# Interface edits in a minibinder against FliT

The target is the flagellar protein FliT from Halomonadaceae.

Target sequence: MTEPRFEQGKGTNEDIISGYEALLERSTRMLAFACEEDWSRLLEEEAEYVIDVERLSRIEAEHTLDASFAQRKALLLERILEGDLEIRRRLSKRRDELGELLHASQRKRSVDSAYRGAAGPQVLGGPGRFKKGDA

Starting binder sequence: NKDSKEIRKLLVMTLVKDILLFFIQYGSPEDVEEFIEAGVFGEGEEDEEDLDEFIKKLEKQLEELKENKNDPEKLREILKKIKEILKEQAKKQ

Predicted complex (target, then binder):
């Protein structure tokens, strides 16, 4: 007999909610890693997170949560999604920062190597990469 | 640049996860299963411009999902668009 708790009705509701609570704990760590710019650890957590979400989804395909438990799930998911929005904002900011630094460096090097001081006027008004990152 | 590509991969993973969580919360069980079967992460062969475009497309669809969370027919339409986006990205591999 493998994991009989899923066969006991009310225990299954509690197991599903405990799963979402564990996801919130992981999401909290992931946000902390994003704040610390520890992208390697964030990447490790993302891979495990998706596996856990898929596992929970399969359990829920076989079991409908009672109304009170469904409300608890909704609150947990809202907190998780809110944290993920902040993680994405930080990632987008970092992407734009890296892109702007690379474009500025490449533009300066290209102008310098082609002509010392002989520039096409088009190098004025740099592209502003971070303005495009969220469109 | 390796760091720039890693950040883009993280954005893709987070967006895909958020879309999945959205369908878990507001979609049907069928929507969730359809997304899981279609959702395959890109394997990092794309250049940064292709990833940026992919990210923008996913971000747009996530915003449309949020605007239509109480409209099941619209969520299914958006899911179809997401599946097309994922399929097109897979062809670039």
């Amino acid at each position: 007999m493998t994991e009989p708790r899923f066969e006991q009705g009310k225990g299954t509701n509690e197991d599903i909610i405990s799963g979402y609570e564990a996801l919130l704990e992981r999401s909290t760590r992931m946000l902390a890693f994003a704040c610390e710019e520890d992208w390697s650890r964030l990447l490790e957590e993302e891979a495990e997170y998706v596996i856990d979400v898929e596992r929970l989804s399969r359990i829920e395909a076989e079991h409908t949560l009672d109304a009170s438990f469904a409300q608890r799930k909704a609150l947990l998911l809202e907190r998780i999604l809110e944290g993920d929005l902040e993680i994405r904002r930080r990632l987008s900011k970092r992407r734009d920062e890296l892109g702007e630094l690379l474009h500025a460096s490449q533009r300066k090097r290209s102008v310098d190597s082609a002509y010392r001081g002989a520039a096409g006027p088009q190098v004025l008004g740099g592209p502003g990469r971070f303005k495009k990152g969220d469109a | 640049n390796k760091d720039s590509k890693e950040i883009r991969k993280l954005l893709v993973m987070t967006l895909v996860k958020d879309i999945l969580l959205f369908f878990i919360q507001y979609g049907s069980p069928e929507d969730v299963e359809e997304f899981i079967e279609a959702g395959v992460f890109g394997e990092g062969e794309e250049d940064e411009e292709d990833l940026d475009e992919f990210i923008k497309k996913l971000e747009k669809q996530l915003e449309e999902l949020k605007e239509n969370k109480n409209d099941p027919e619209k969520l299914r339409e958006i899911l179809k668009k997401i599946k097309e986006i994922l399929k097109e990205q897979a062809k670039k591999q």

All structures and binding changes described here are computed predictions, not measurements.

## 1. D18N

D18N, when placed in the starting design, shifts predicted binding very unfavorably. Asp18, on the binder's first helix, forms a salt bridge with target Arg88 despite lying against the like-charged Asp84. Asparagine has a similar shape but no charge, and the binder no longer finds a reliable placement, suggesting that the charge matters. The starting design remains the incumbent.

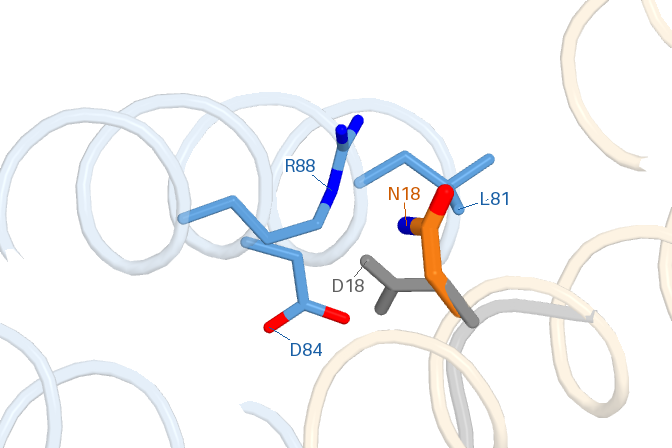
D18N beside target Leu81, Asp84 and Arg88, with the old side chain gray, the new one orange and target residues blue. The close-ups each come from a single predicted structure, whose polar contacts are dashed; the discussion ignores those that don't recur across predictions.

## 2. T14I/L20Y

Here T14I/L20Y raises predicted binding. Binder Ile14 gives up threonine's hydrogen bond to target Glu46 and packs against Glu46, Asp84 and Arg88. Binder Tyr20 keeps leucine's contact with target Val53 and reaches Ser57, forming a hydrogen bond. Fuller packing at either site could explain the gain, and both edits pass into the new incumbent.

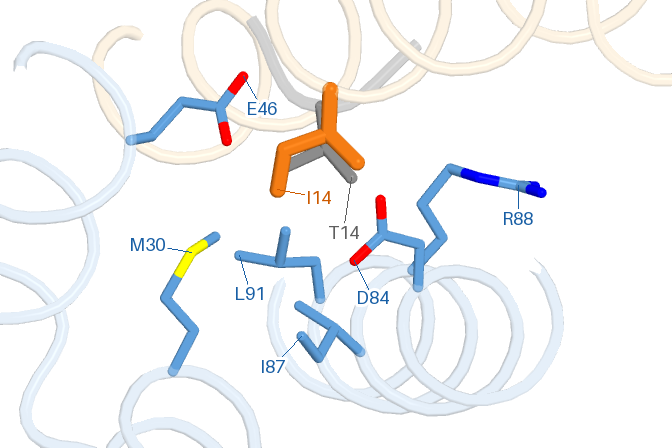
T14I among target Glu46, Asp84 and Arg88.

## 3. I7V/D52A

I7V/D52A yields a binder expected to grip the target far less firmly than the incumbent. The shorter Val7 still meets target Leu91, Arg94 and Arg95 but loses Trp39. On the binder's third helix, Ala52 forfeits a salt bridge to target Arg95. Either loss may contribute.

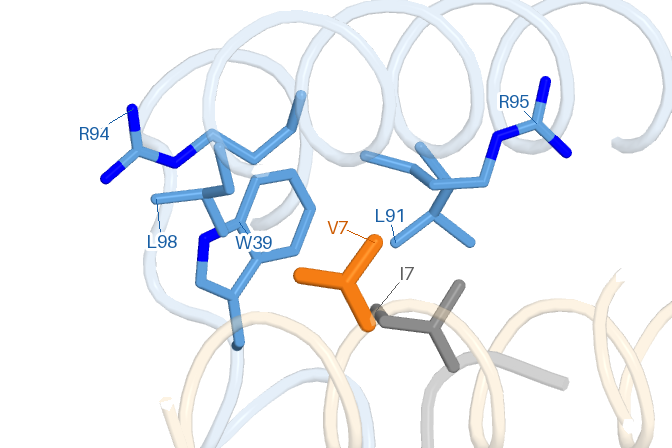
I7V near target Trp39, Leu91, Arg94 and Arg95.

## 4. L11F/I24F

In modelled binding, the L11F/I24F design is impaired. Binder Phe11 retains leucine's contacts with target Arg88 and Leu91 and adds Ser92. Binder Phe24 rests on target Val53 and Ser57, whereas isoleucine only grazes the surface. These added contacts do not explain the decline.

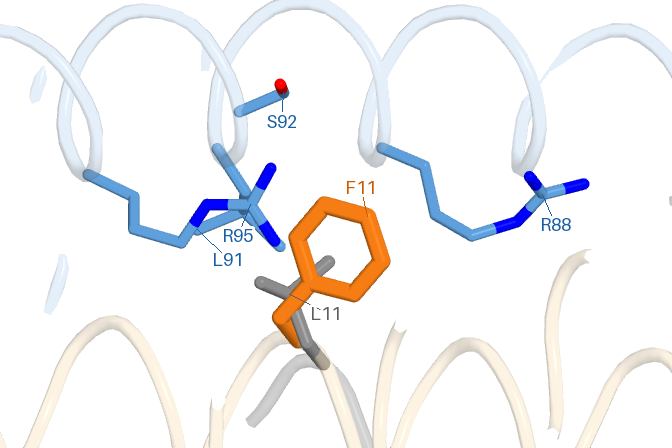
L11F beside target Arg88, Leu91 and Ser92.

## 5. D18V

If the binder takes on D18V, its engagement with the target is predicted to be severely impaired. Valine packs against target Asp84 and Leu85 and removes the repulsion with Asp84, but cannot pair with Arg88. Nonpolar contact appears a poor exchange for that salt bridge.

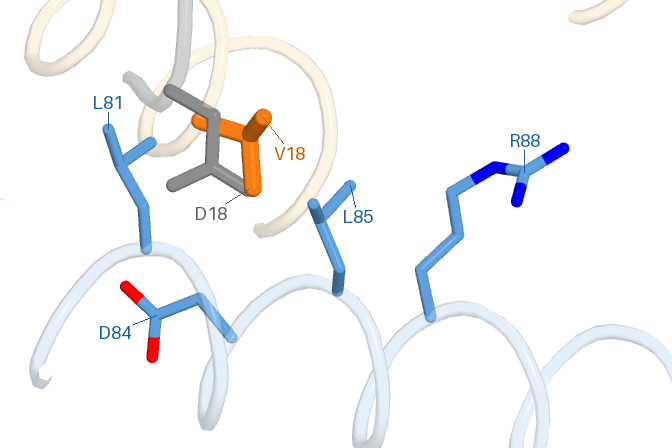
D18V with target Leu81, Asp84, Leu85 and Arg88.

## 6. K17F/I55V

K17F/I55V, placed in the incumbent, shifts computed binding sharply downward. Binder Lys17 bridges two target carboxylates, Glu46 and Asp84, while phenylalanine simply lies against Tyr49, Val50 and Val53. Binder position 55 loses only a glancing contact with target Arg95, so the missing salt bridges are the likelier cause, although the edits are not separated.

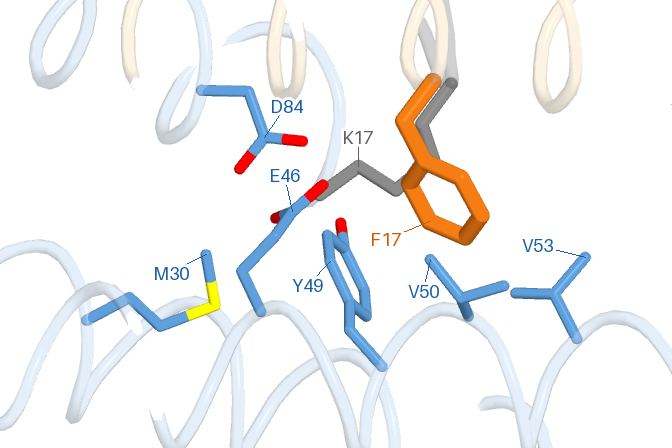
K17F among target Glu46, Tyr49, Val50, Val53 and Asp84.

## 7. I14M

Here I14M keeps predicted binding roughly steady. The longer, flexible methionine preserves isoleucine's contacts with target Glu46, Asp84 and Arg88 and extends to Met30 and Ile87. The extra reach brings no clear benefit, and the incumbent keeps Ile14.

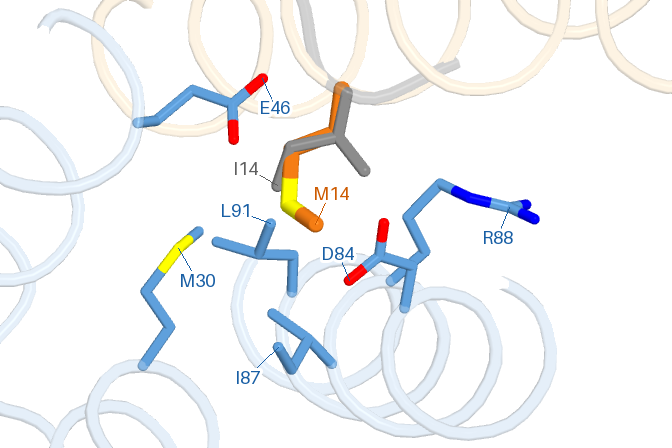
I14M with target Met30, Glu46, Asp84, Ile87 and Arg88.

## 8. L11E/K17L

L11E/K17L yields a binder predicted to hold the target much less firmly, with no dependable bound arrangement. Leucine cannot reproduce binder Lys17's salt bridges to target Glu46 and Asp84, and glutamate puts a charge where binder Leu11 covers target Arg88 and Leu91. Either could unsettle the interface.

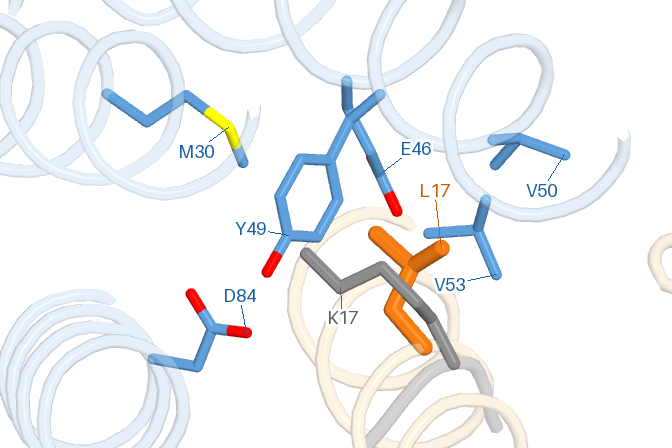
K17L near target Glu46, Tyr49 and Asp84.

## 9. M13A

In computed binding, the M13A design is essentially unchanged. Binder Met13 lies against target Leu43 and Glu46, whereas alanine only brushes Glu46. This packing seems dispensable, but the edit is not carried forward.

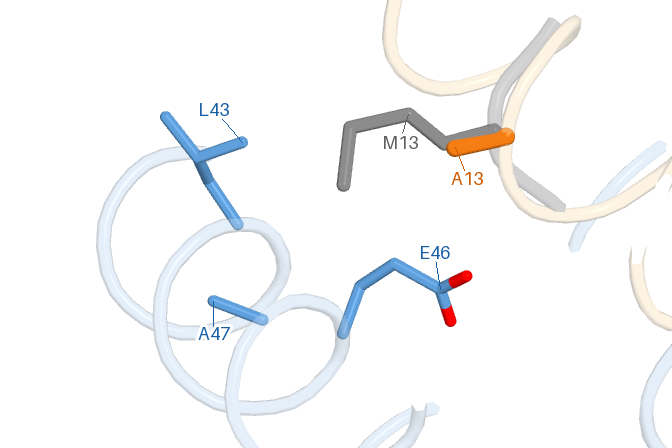
M13A beside target Leu43, Glu46 and Ala47.

## 10. I14L

If the binder takes on I14L, its engagement is expected to weaken. Leucine keeps target Glu46 and Arg88 but trades Asp84 for Ile87. Isoleucine and methionine both reach Asp84, so side-chain shape may matter here beyond hydrophobicity alone.

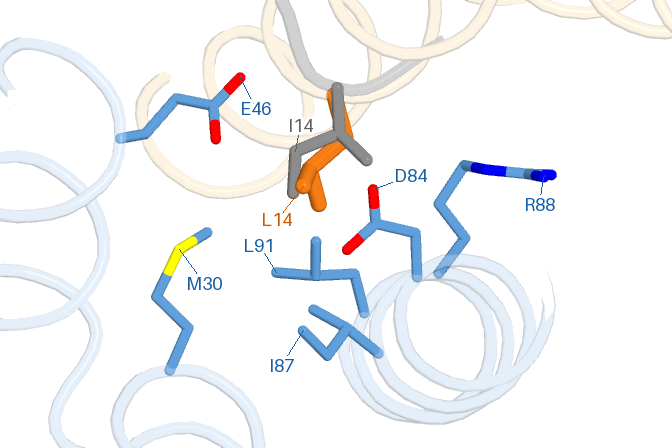
I14L among target Glu46, Asp84, Ile87 and Arg88.

## 11. D3Y/Q25F

D3Y/Q25F, introduced into the incumbent, gives a large unfavorable shift in predicted binding. Binder Tyr3, like aspartate, hardly reaches target Leu98. Binder Phe25 keeps target Leu77 but exchanges Ala74 for Lys73, and binder Lys17 loses its packing against target Glu46. These modest changes do not readily account for so large a drop.

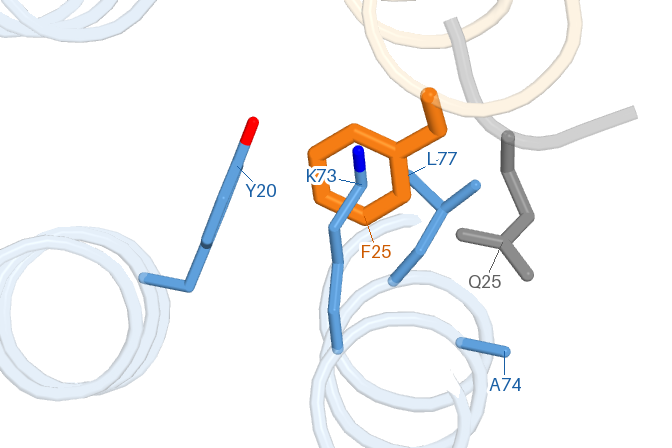
Q25F near target Tyr20, Lys73, Ala74 and Leu77.

## 12. D18A

Here D18A greatly lowers modelled binding. Alanine loses the salt bridge to target Arg88 and only skims Leu81 and Asp84, both of which aspartate contacts. As with asparagine and valine, the absent negative charge is a plausible cause.

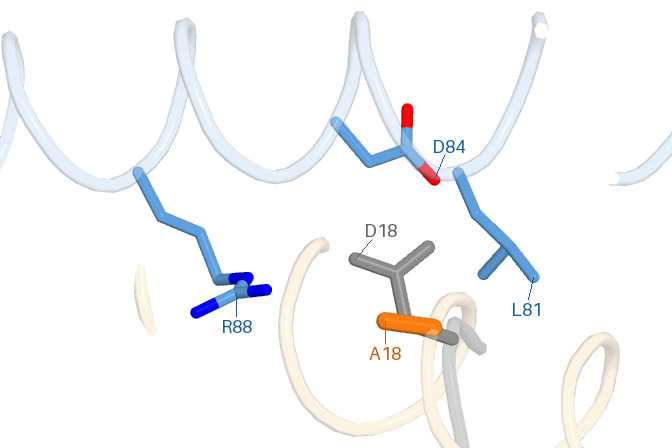
D18A beside target Leu81, Asp84 and Arg88.

## 13. D52G

D52G yields a binder expected to grip the target less firmly than the incumbent. The salt bridge to target Arg95 disappears, with no lasting contact in its place. This suggests that binder Asp52 contributes in its own right, though glycine may also loosen the third helix.

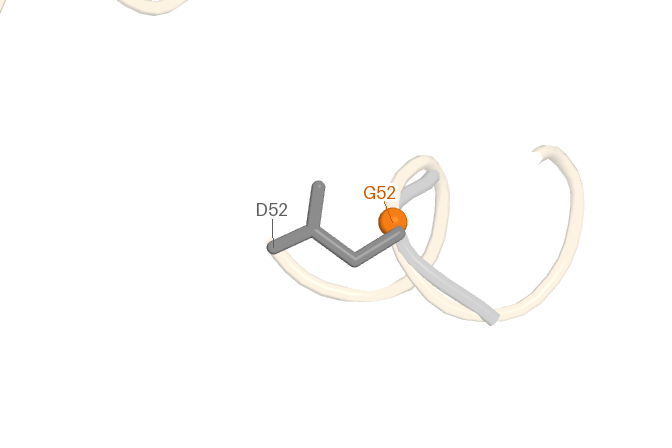
D52G, with the old binder overlaid on the new pose and no target residue near enough to draw.

## 14. I7L/M13K

In predicted binding, the I7L/M13K design is impaired. Binder Leu7 keeps target Trp39 and Arg94 and gains Leu98, but loses Leu91 and Arg95. Binder Lys13 scarcely meets methionine's partners, target Leu43 and Glu46, and the binder moves on the target. The tolerance of M13A points toward position 7, but lysine's charge could carry its own cost.

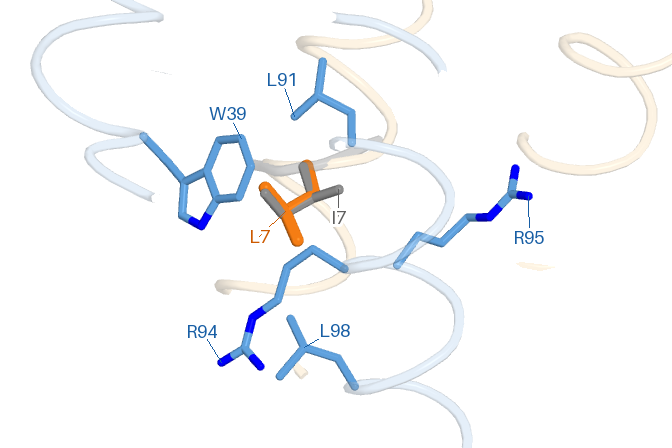
I7L with target Trp39, Leu91, Arg94, Arg95 and Leu98.

## 15. R8Q

If the binder takes on R8Q, its engagement is predicted to be about preserved. Binder Arg8 presses against the like-charged target Arg95, which glutamine only grazes. Lost packing and relieved repulsion may cancel, and the incumbent retains Arg8.

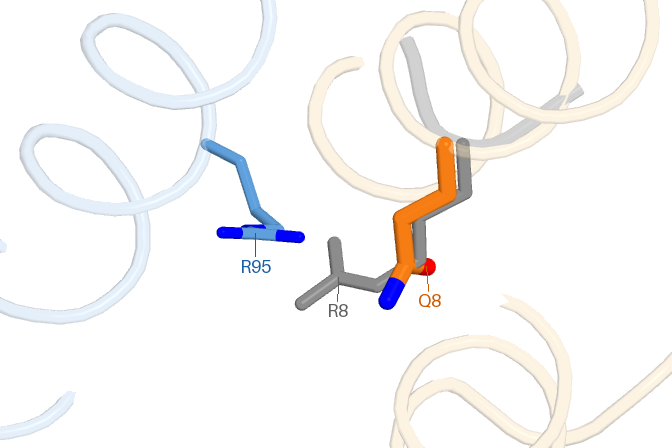
R8Q beside target Arg95.

## 16. D3E

D3E, when placed in the incumbent, shifts predicted binding favorably. Aspartate makes only marginal contact with target Leu98, whereas glutamate packs against it and forms a salt bridge with Arg94. The extra methylene apparently brings the charge within reach. Although binder Tyr20 loses its hydrogen bond to target Ser57, this design becomes the incumbent.

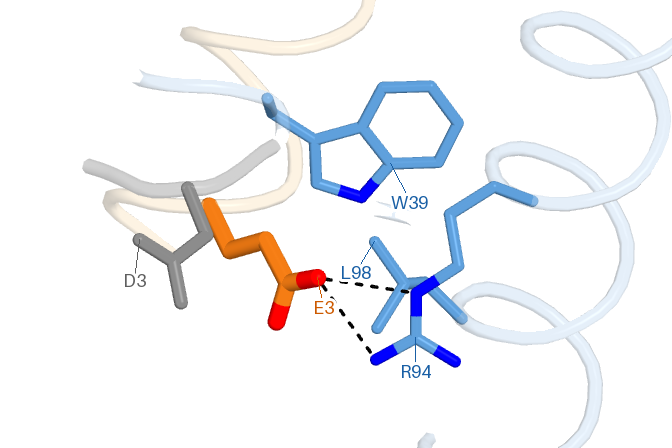
D3E near target Trp39, Arg94 and Leu98.

## 17. D18L

Here D18L lowers computed binding steeply. Leucine lies against target Asp84, Leu85 and Arg88, but the salt bridge is gone. Merely touching Arg88 seems unable to replace pairing with its charge.

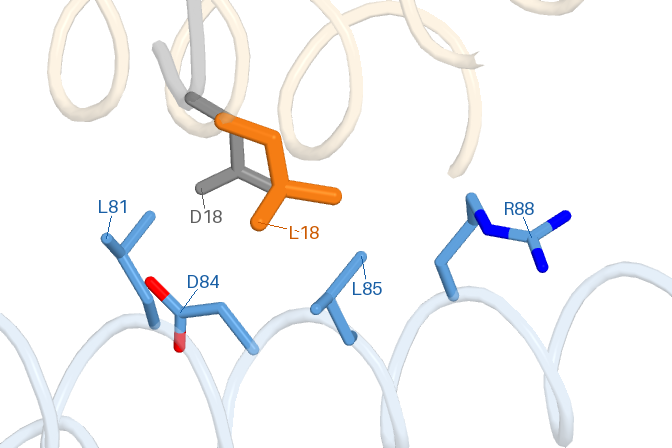
D18L among target Leu81, Asp84, Leu85 and Arg88.

## 18. K66E

K66E yields a binder predicted to grip about as firmly as the incumbent. The edit removes a positive charge near target Arg88, but glutamate makes little contact and no salt bridge, which may explain the lack of gain. The incumbent keeps Lys66.

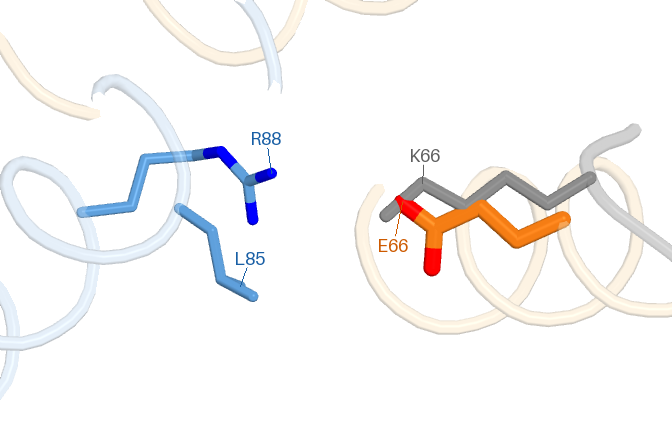
K66E near target Leu85 and Arg88.

## 19. E3Q/M13Q

In modelled binding, the E3Q/M13Q design is severely impaired. Binder Gln3 still rests on target Leu98 but reduces the Arg94 salt bridge to a hydrogen bond. Binder Gln13 largely withdraws from target Leu43 and Glu46, and the binder's placement changes. The lost charge may matter, but its effect cannot be separated from that of position 13.

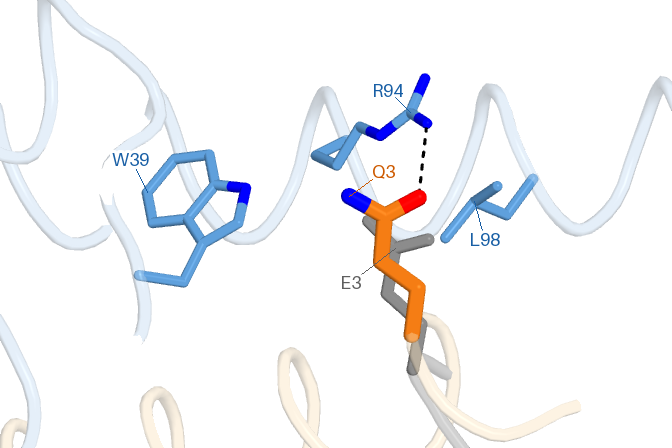
E3Q beside target Trp39, Arg94 and Leu98.

## What the target asks of a binder

The best design overall is design 16, which carries D3E/T14I/L20Y. It has a confidently modelled interface and is predicted to bind far better than the starting design.

Final binder sequence: NKESKEIRKLLVMILVKDIYLFFIQYGSPEDVEEFIEAGVFGEGEEDEEDLDEFIKKLEKQLEELKENKNDPEKLREILKKIKEILKEQAKKQ

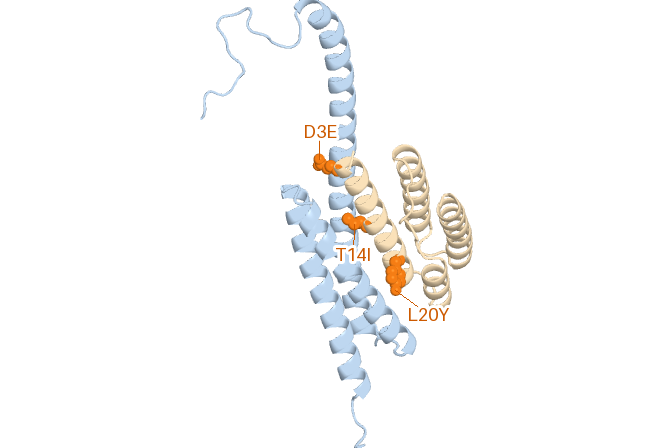
The final complex, with the target pale blue, the binder pale orange and side chains that differ from the start as orange spheres.

The predictions favor a first helix whose charges complement the target's. The clearest requirement is binder Asp18 opposite target Arg88, since asparagine, alanine, valine and leucine all fare far worse. Binder position 3 prefers glutamate, long enough to reach target Arg94. Binder Lys17 appears to belong between target Glu46 and Asp84, though that evidence comes only from paired edits. From the third helix, binder Asp52 adds a useful salt bridge to target Arg95.

Around these charges, the predictions favor well-fitted packing: binder Ile7 against target Trp39 and Leu91, isoleucine or methionine at binder position 14, and binder Tyr20 against target Val53 and Ser57, although tyrosine's benefit is seen only together with Ile14. Binder Leu10, Leu15 and Leu21 also line the interface but are untested, while positions 8, 13 and 66 each tolerate the single edit tried.

The predictions argue against neutralizing the salt bridges and against leucine at binder position 14. With less certainty, because the edits come in pairs, they also disfavor replacing binder Ile7, placing lysine or glutamine at position 13, and adding aromatic bulk at positions 3, 11, 24 or 25.